# Nanobody mutations against a KTSC domain-containing protein

Target, a KTSC domain-containing protein: MSTQLIKIFKNGSTNFVDLPAELDKNREVTKIYDYDGNELKINFLRDEVFYKGIWCQFQKKQGD

Starting nanobody, numbered sequentially along the chain: QVQLQESGGGLVQPGGSLRLSCAASGSTLTGHVVGWYRQVPGKERELVATIFVNGKTLFADSARGRFTISRGNAKNTVYLQMNNLKPEDTAVYYCWSIDRPTGGPATWGQGTQVTVSS

Co-folded model of the target and the binder:
Amino acid sequence: MSTQLIKIFKNGSTNFVDLPAELDKNREVTKIYDYDGNELKINFLRDEVFYKGIWCQFQKKQGD
Amino acid sequence: QVQLQESGGGLVQPGGSLRLSCAASGSTLTGHVVGWYRQVPGKERELVATIFVNGKTLFADSARGRFTISRGNAKNTVYLQMNNLKPEDTAVYYCWSIDRPTGGPATWGQGTQVTVSS
């Protein structure tokens, strides 16, 4: 298990916030946390996380 | 806005310990999520430790059991205690913070070099 900051995007926005996440050995997101360390709901089919009352797209950070 | 300054890096022998400090100015770290990542040239950044607003912690497997993270809120500082250091811990260590009320991209410090070598 590794950890990473991931980007969380509101639908239709290029602005993002960072949230801490856990990744498995295949580098797939398994958990995303809010700022209090609570685990957030994930829709793995759509790569969405339920954050502040709405579903947001999440994206792993890549090199450059 | 918050400005972060790392300190405490240096050269240490394998098996040794270092304590890194992340001192903040311009804003309090109370109410921020704070953590540490490290950068080895040619590799992706590795997020090694996170401390959440309520004091809960999260560690990468590479750090679990050897590193601890804590707040010194009276000194507006977050600490990374690194024990049983190994050559693979050699990296530039950056602290970062995220302000809970605003969110947004993390703010990063300037980095401190840790070198584990004989």

All structures and binding effects described here come from computational prediction, not laboratory tests.

## Mutant 1: G104S

Is G104S predicted to make the binder less sticky than the template, the best design so far?

Prediction: No, it is about equally sticky. In CDR3, G104 makes a backbone hydrogen bond with target D18, whereas serine only grazes target F16, V17 and D18. That bond seems dispensable, though a new one from binder R45 to target Q4 may compensate. The starting design remains the template.

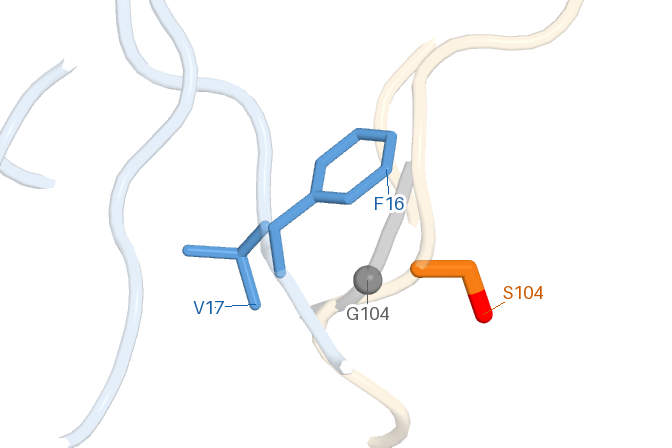
G104S beside target F16 and V17, with the old side chain gray, the new one orange and target residues blue. The close-ups each come from a single predicted structure, whose polar contacts are dashed; the discussion ignores those that don't recur across predictions.

## Mutant 2: L58Q

Is L58Q predicted to strengthen or weaken binding?

Prediction: It weakens binding and is dropped. L58, in CDR2, rests against target T3, E22 and Y33, but glutamine retains only Y33. A polar amide probably covers this surface less well than a branched hydrocarbon.

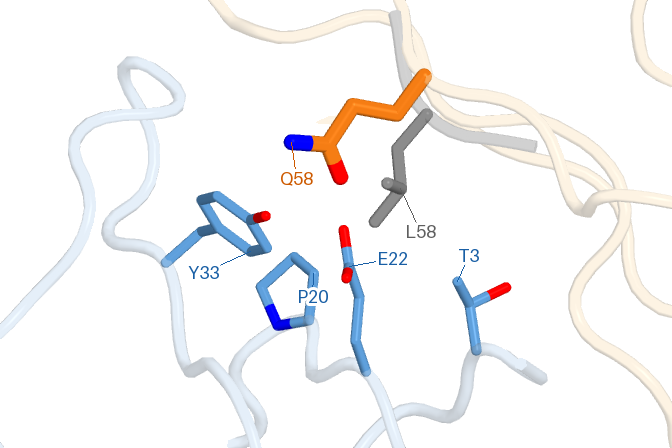
L58Q with target T3, P20, E22 and Y33.

## Mutant 3: R100Q

Is predicted binding lost with R100Q?

Prediction: No, it is preserved, and the template stands. This CDR3 arginine lies against target Y35 and forms a salt bridge with target D36. Neutral glutamine keeps only the packing, suggesting that the charge pair is not essential.

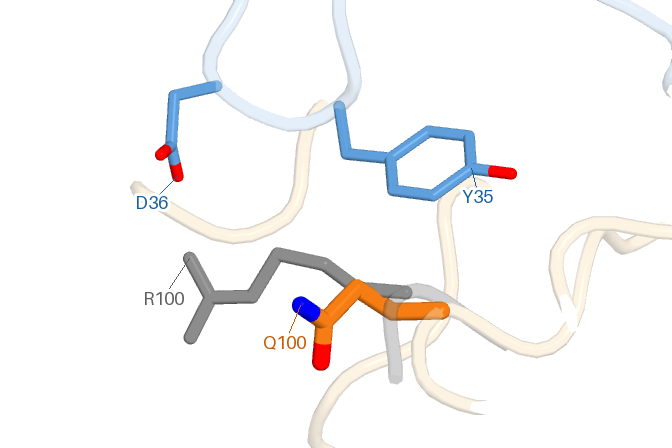
R100Q with target Y35 and D36.

## Mutant 4: P105G

Is P105G expected to hurt or help binding?

Prediction: Neither, so proline stays. Its ring, in CDR3, leans on target F16, while glycine merely brushes target F16 and D18. Neither this packing nor proline's stiffness appears to matter much.

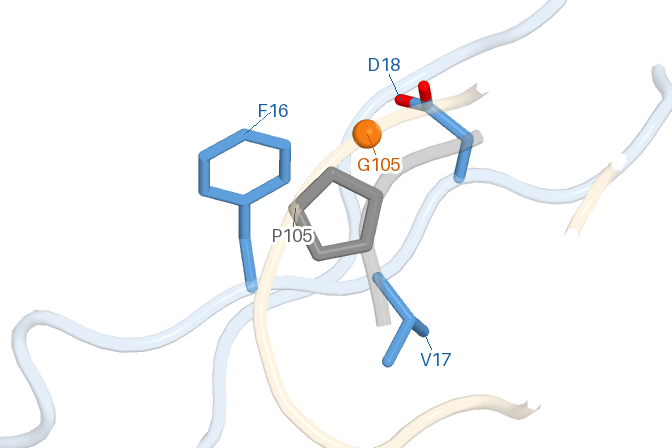
P105G with target F16, V17 and D18.

## Mutant 5: L58T

Does L58T weaken or strengthen the modelled grip?

Prediction: It weakens the grip, and leucine is retained. Threonine hardly reaches target Y33 and loses target T3 and E22, so it is probably too short and polar. Elsewhere, binder Y37 replaces L47 against target L5, without making up the loss.

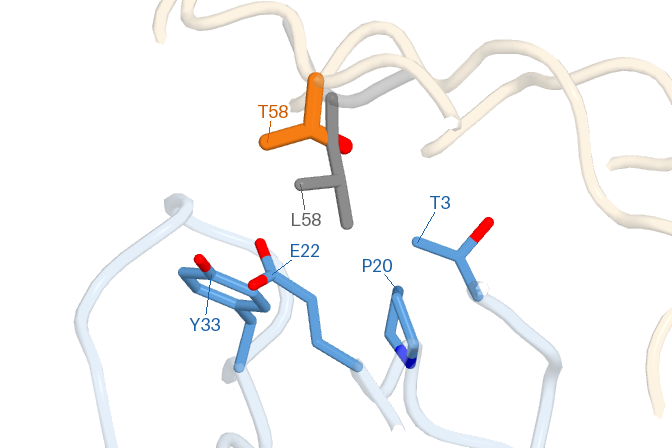
L58T with target T3, P20, E22 and Y33.

## Mutant 6: L58E

True or false: L58E boosts predicted affinity.

Prediction: False; affinity falls, and the mutation is discarded. Leucine's packing disappears, and glutamate puts a negative charge near target E22. Binder L47 and D61 also lose hydrogen bonds to target T3 and M1. Repulsion may contribute, but lost packing is what all three polar replacements share.

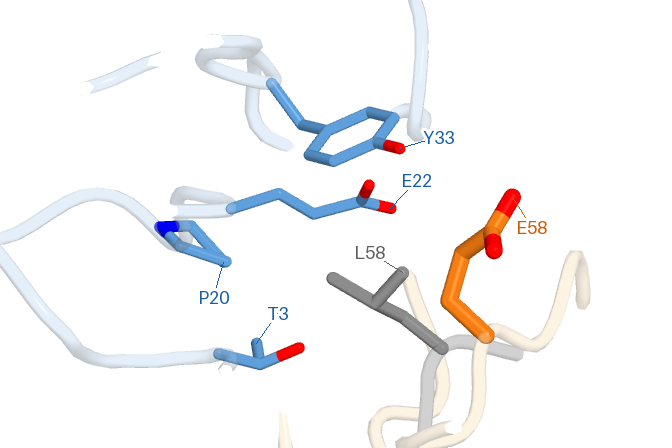
L58E with target T3, P20, E22 and Y33.

## Mutant 7: D99P+P105L

Does D99P+P105L make the binder less sticky in the prediction?

Prediction: No, it is about as sticky, and neither CDR3 mutation is kept. Position 99 goes from grazing target Y35 to a backbone hydrogen bond with it. Leucine at 105 extends the packing from target F16 to K7 and D18. Losses elsewhere, including binder W108 against target L5, may cancel these gains.

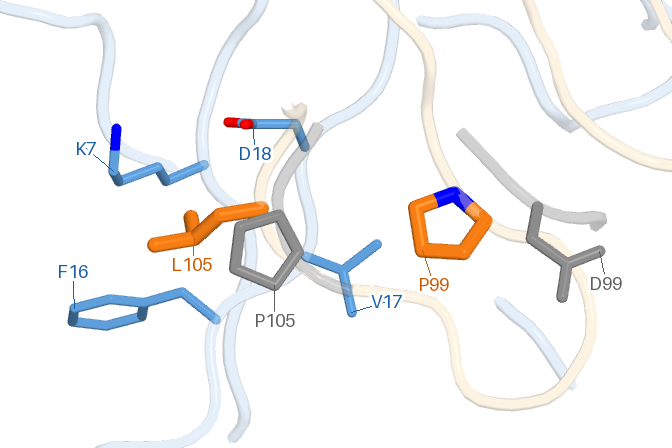
D99P+P105L with target K7, F16, V17 and D18.

## Mutant 8: I98Y

Should I98Y strengthen or weaken computed binding?

Prediction: It weakens binding, so isoleucine stays. I98, in CDR3, sits against target L5, D18 and Y35. Tyrosine adds a hydrogen bond to the D18 backbone but loses L5, as does binder W108. A compact aliphatic group seems to fit better than a long ring.

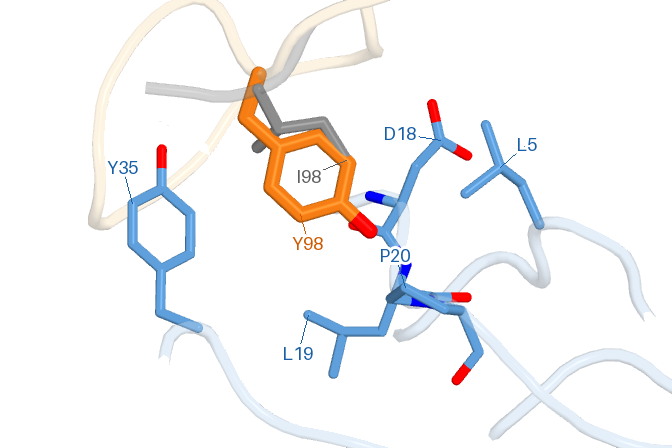
I98Y with target L5, D18, L19, P20 and Y35.

## Mutant 9: R100K

Does predicted binding decline with R100K?

Prediction: No, it improves, and this mutant becomes the template. Like arginine, lysine packs against target Y35 and pairs with target D36. The unchanged contacts do not explain the gain.

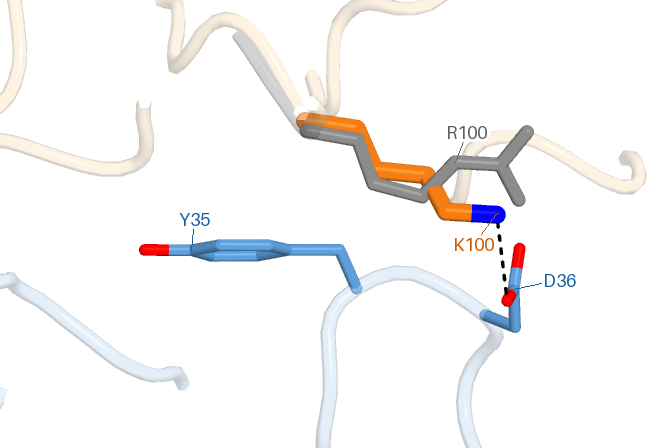
R100K with target Y35 and D36.

## Mutant 10: N54L

Does N54L hurt or help modelled binding?

Prediction: Neither, and the template is unchanged. N54, in CDR2, touches target D36 and hydrogen-bonds to its backbone. Leucine, similar in size but nonpolar, keeps only the packing, which apparently suffices.

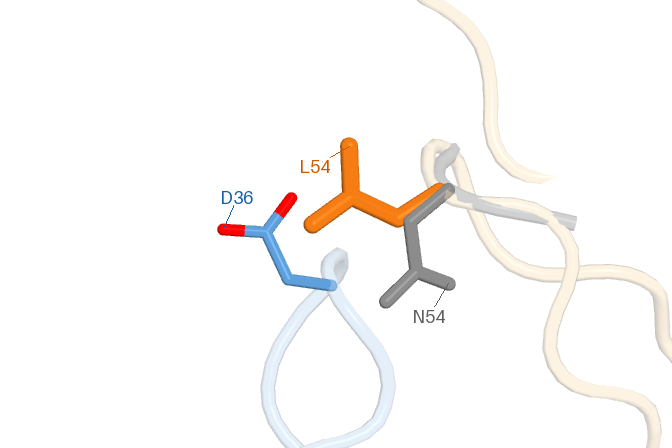
N54L with target D36.

## Mutant 11: T30S

Would T30S loosen or tighten the predicted grip?

Prediction: The grip is essentially unchanged, and threonine stays. Neither residue at this CDR1 position contacts the target consistently, so removing a methyl group has little to disturb.

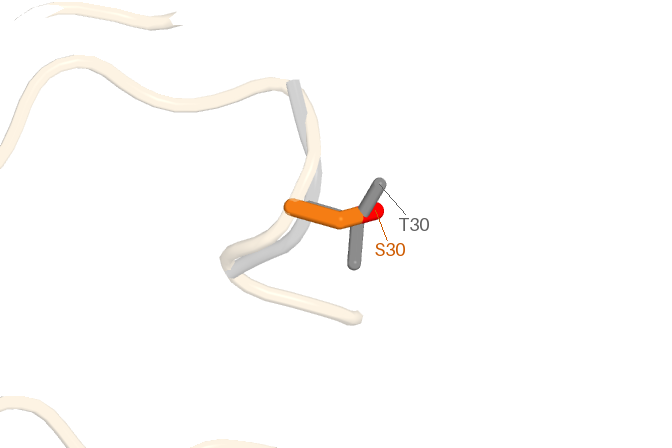
T30S, with no target residue close enough to draw.

## Mutant 12: F59S

True or false: F59S raises computed affinity.

Prediction: False; affinity stays level, and the mutation is set aside. Both phenylalanine and serine only skim target M1 and T3. Unlike its CDR2 neighbor L58, this side chain seems to contribute little.

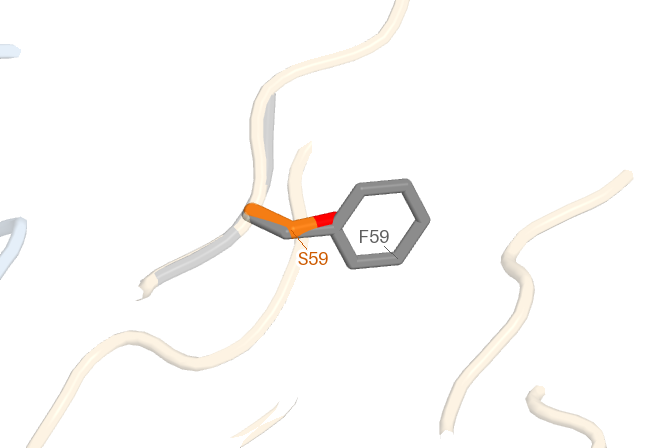
F59S, with no target residue close enough to draw.

## Mutant 13: V53S

Is the V53S binder predicted to be less sticky?

Prediction: Yes, it is less sticky, and valine stays. V53, in CDR2, packs against target Y35 and shares a backbone hydrogen bond with it. Serine keeps that bond and adds another, but loses the packing. Reduced nonpolar contact may be the cost, although binder R45 also comes near the like-charged target K61.

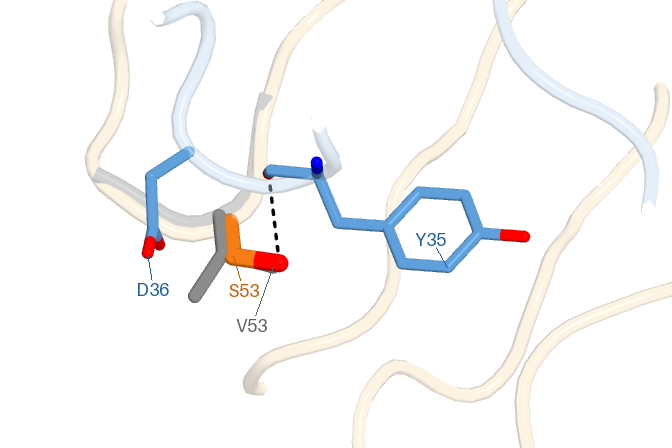
V53S with target Y35 and D36.

## Mutant 14: T102S+A106I

Is T102S+A106I expected to strengthen or weaken binding?

Prediction: It strengthens binding greatly, and both CDR3 mutations join the template. Position 102, previously without stable contact, now brushes target V17. Isoleucine packs against target D18, replacing alanine's backbone hydrogen bond to it.

Other contacts shift too. Binder G103 gains a backbone hydrogen bond to target Y35, while binder G104 and P105 release target D18 and F16. Framework Y37 takes over from L47 against target L5 and bonds to its backbone. The loop may be better seated, but neither mutation can be credited alone.

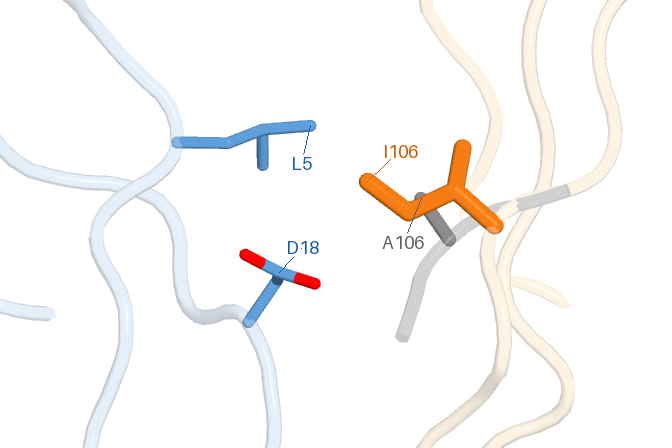
A106I with target L5 and D18.

## Mutant 15: K56R

Is any modelled binding lost with K56R?

Prediction: No, binding is gained, and this becomes the template. The CDR2 lysine simply rests on target G37. Arginine keeps that contact, and with its extra donors hydrogen-bonds to target N38 and the D36 backbone. Binder Y37 and R45 also gain bonds to target Q4, so the cause need not be local.

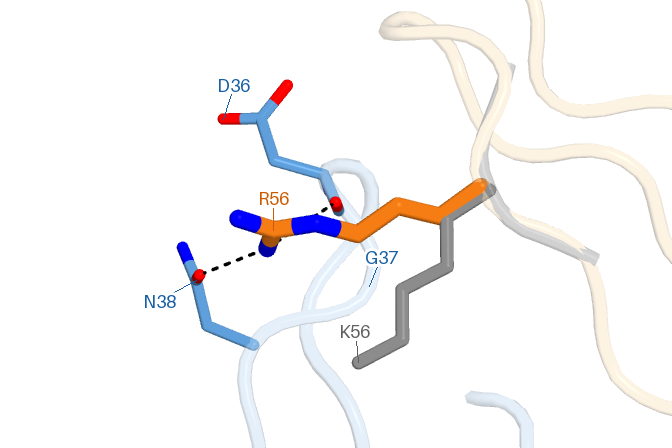
K56R with target D36, G37 and N38.

## Mutant 16: F52W+I106Y

Is F52W+I106Y predicted to hurt or help?

Prediction: It hurts binding severely, and both mutations are dropped. F52, in CDR2, lies against target P20 and the stretch from Y33 to G37. Tryptophan keeps most of this, trading packing on D34 for a hydrogen bond to its backbone. Tyrosine at 106 loses isoleucine's hold on target D18.

Binder V53 also loses its bond to target Y35, and binder Y37 its bonds to target Q4 and L5. Either larger ring could be unsettling the fit.

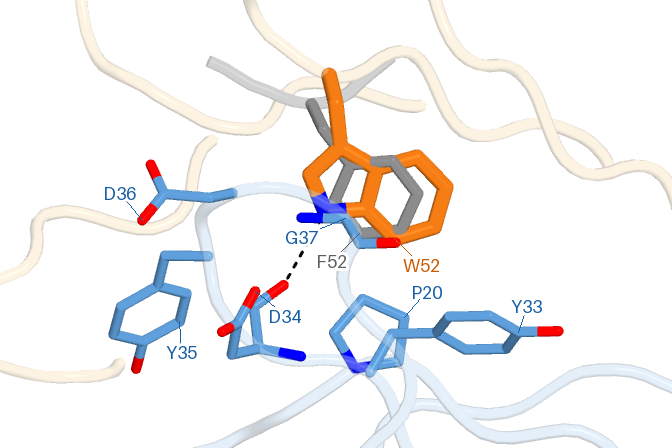
F52W with target P20 and Y33 through G37.

## Mutant 17: N54D+L58W

Does N54D+L58W weaken or strengthen the expected grip?

Prediction: It weakens the grip drastically, and the template stands. No reliable bound arrangement emerges, so the new CDR2 contacts are unknown. Aspartate might repel target D36, which N54 touches, and tryptophan might crowd leucine's place by target T3, E22 and Y33. The two effects cannot be separated.

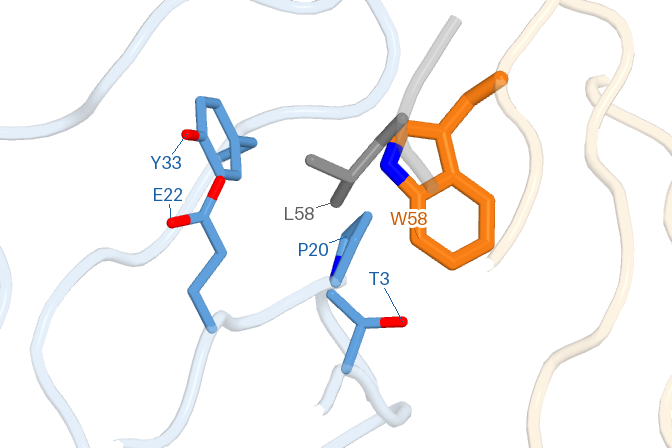
L58W with target T3, P20, E22 and Y33.

## Mutant 18: R56A

True or false: R56A increases predicted affinity.

Prediction: False; affinity stays about level, and arginine is retained. Alanine only grazes target D36, giving up both hydrogen bonds and the packing on target G37. Those contacts therefore seem optional, and are a doubtful explanation for arginine's advantage over lysine.

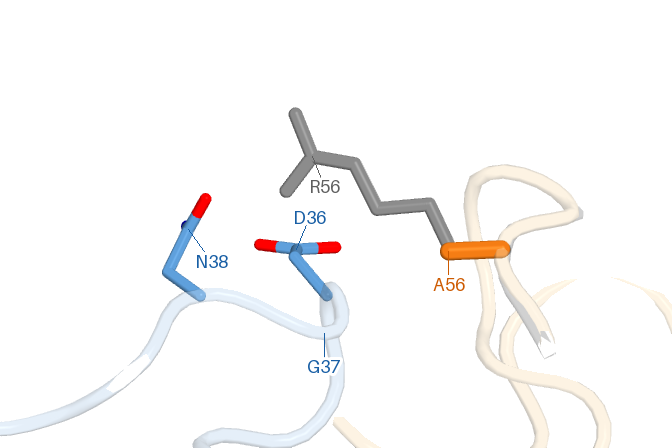
R56A with target D36, G37 and N38.

## Mutant 19: T50D+W96H

Does T50D+W96H leave the modelled binder less sticky?

Prediction: Yes, far less sticky, and neither mutation is kept. In the template, CDR2's T50 lightly touches target P20, and CDR3's W96 packs against target L5. The mutant cannot be placed on the target with confidence. A charge beside proline or a smaller, more polar ring beside leucine could each spoil a nonpolar surface.

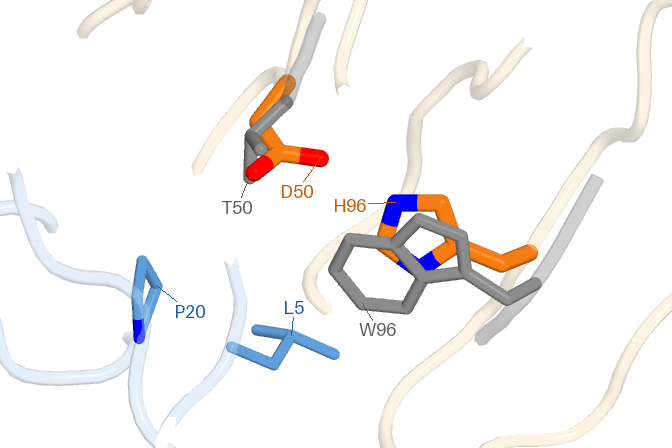
T50D+W96H with target L5 and P20.

## The final design

The best design is mutant 15, carrying K56R+R100K+T102S+A106I. It is predicted to bind far better than the starting nanobody, through a confidently modelled interface.

Final sequence: QVQLQESGGGLVQPGGSLRLSCAASGSTLTGHVVGWYRQVPGKERELVATIFVNGRTLFADSARGRFTISRGNAKNTVYLQMNNLKPEDTAVYYCWSIDKPSGGPITWGQGTQVTVSS

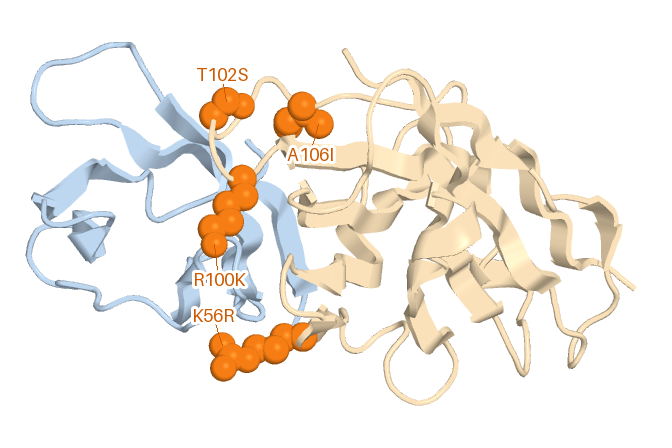
The final complex, with the target pale blue, the binder pale orange and side chains that differ from the start as orange spheres.

## What does this target want from a binder?

The predictions favor well-fitted nonpolar side chains: leucine at binder 58 against target T3, E22 and Y33, isoleucine at 98 against target L5 and Y35, and valine at 53 beside Y35. Binder F52 covers the target's Y33–G37 stretch, while Y37, L47 and W96 gather around target L5, though none of these four is tested alone.

In CDR3, the predictions prefer lysine at 100, near target D36, and serine at 102 together with isoleucine at 106, which meets target D18. Arginine is favored over lysine at 56, although alanine does about as well. Positions 30, 54, 59, 104 and 105 tolerate the single mutations tried.

The predictions disfavor polar residues at 58, serine at 53 and tyrosine at 98. They also warn strongly against F52W+I106Y, N54D+L58W and T50D+W96H, each judged only as a pair. An extra hydrogen bond does not reliably repay lost packing against this target.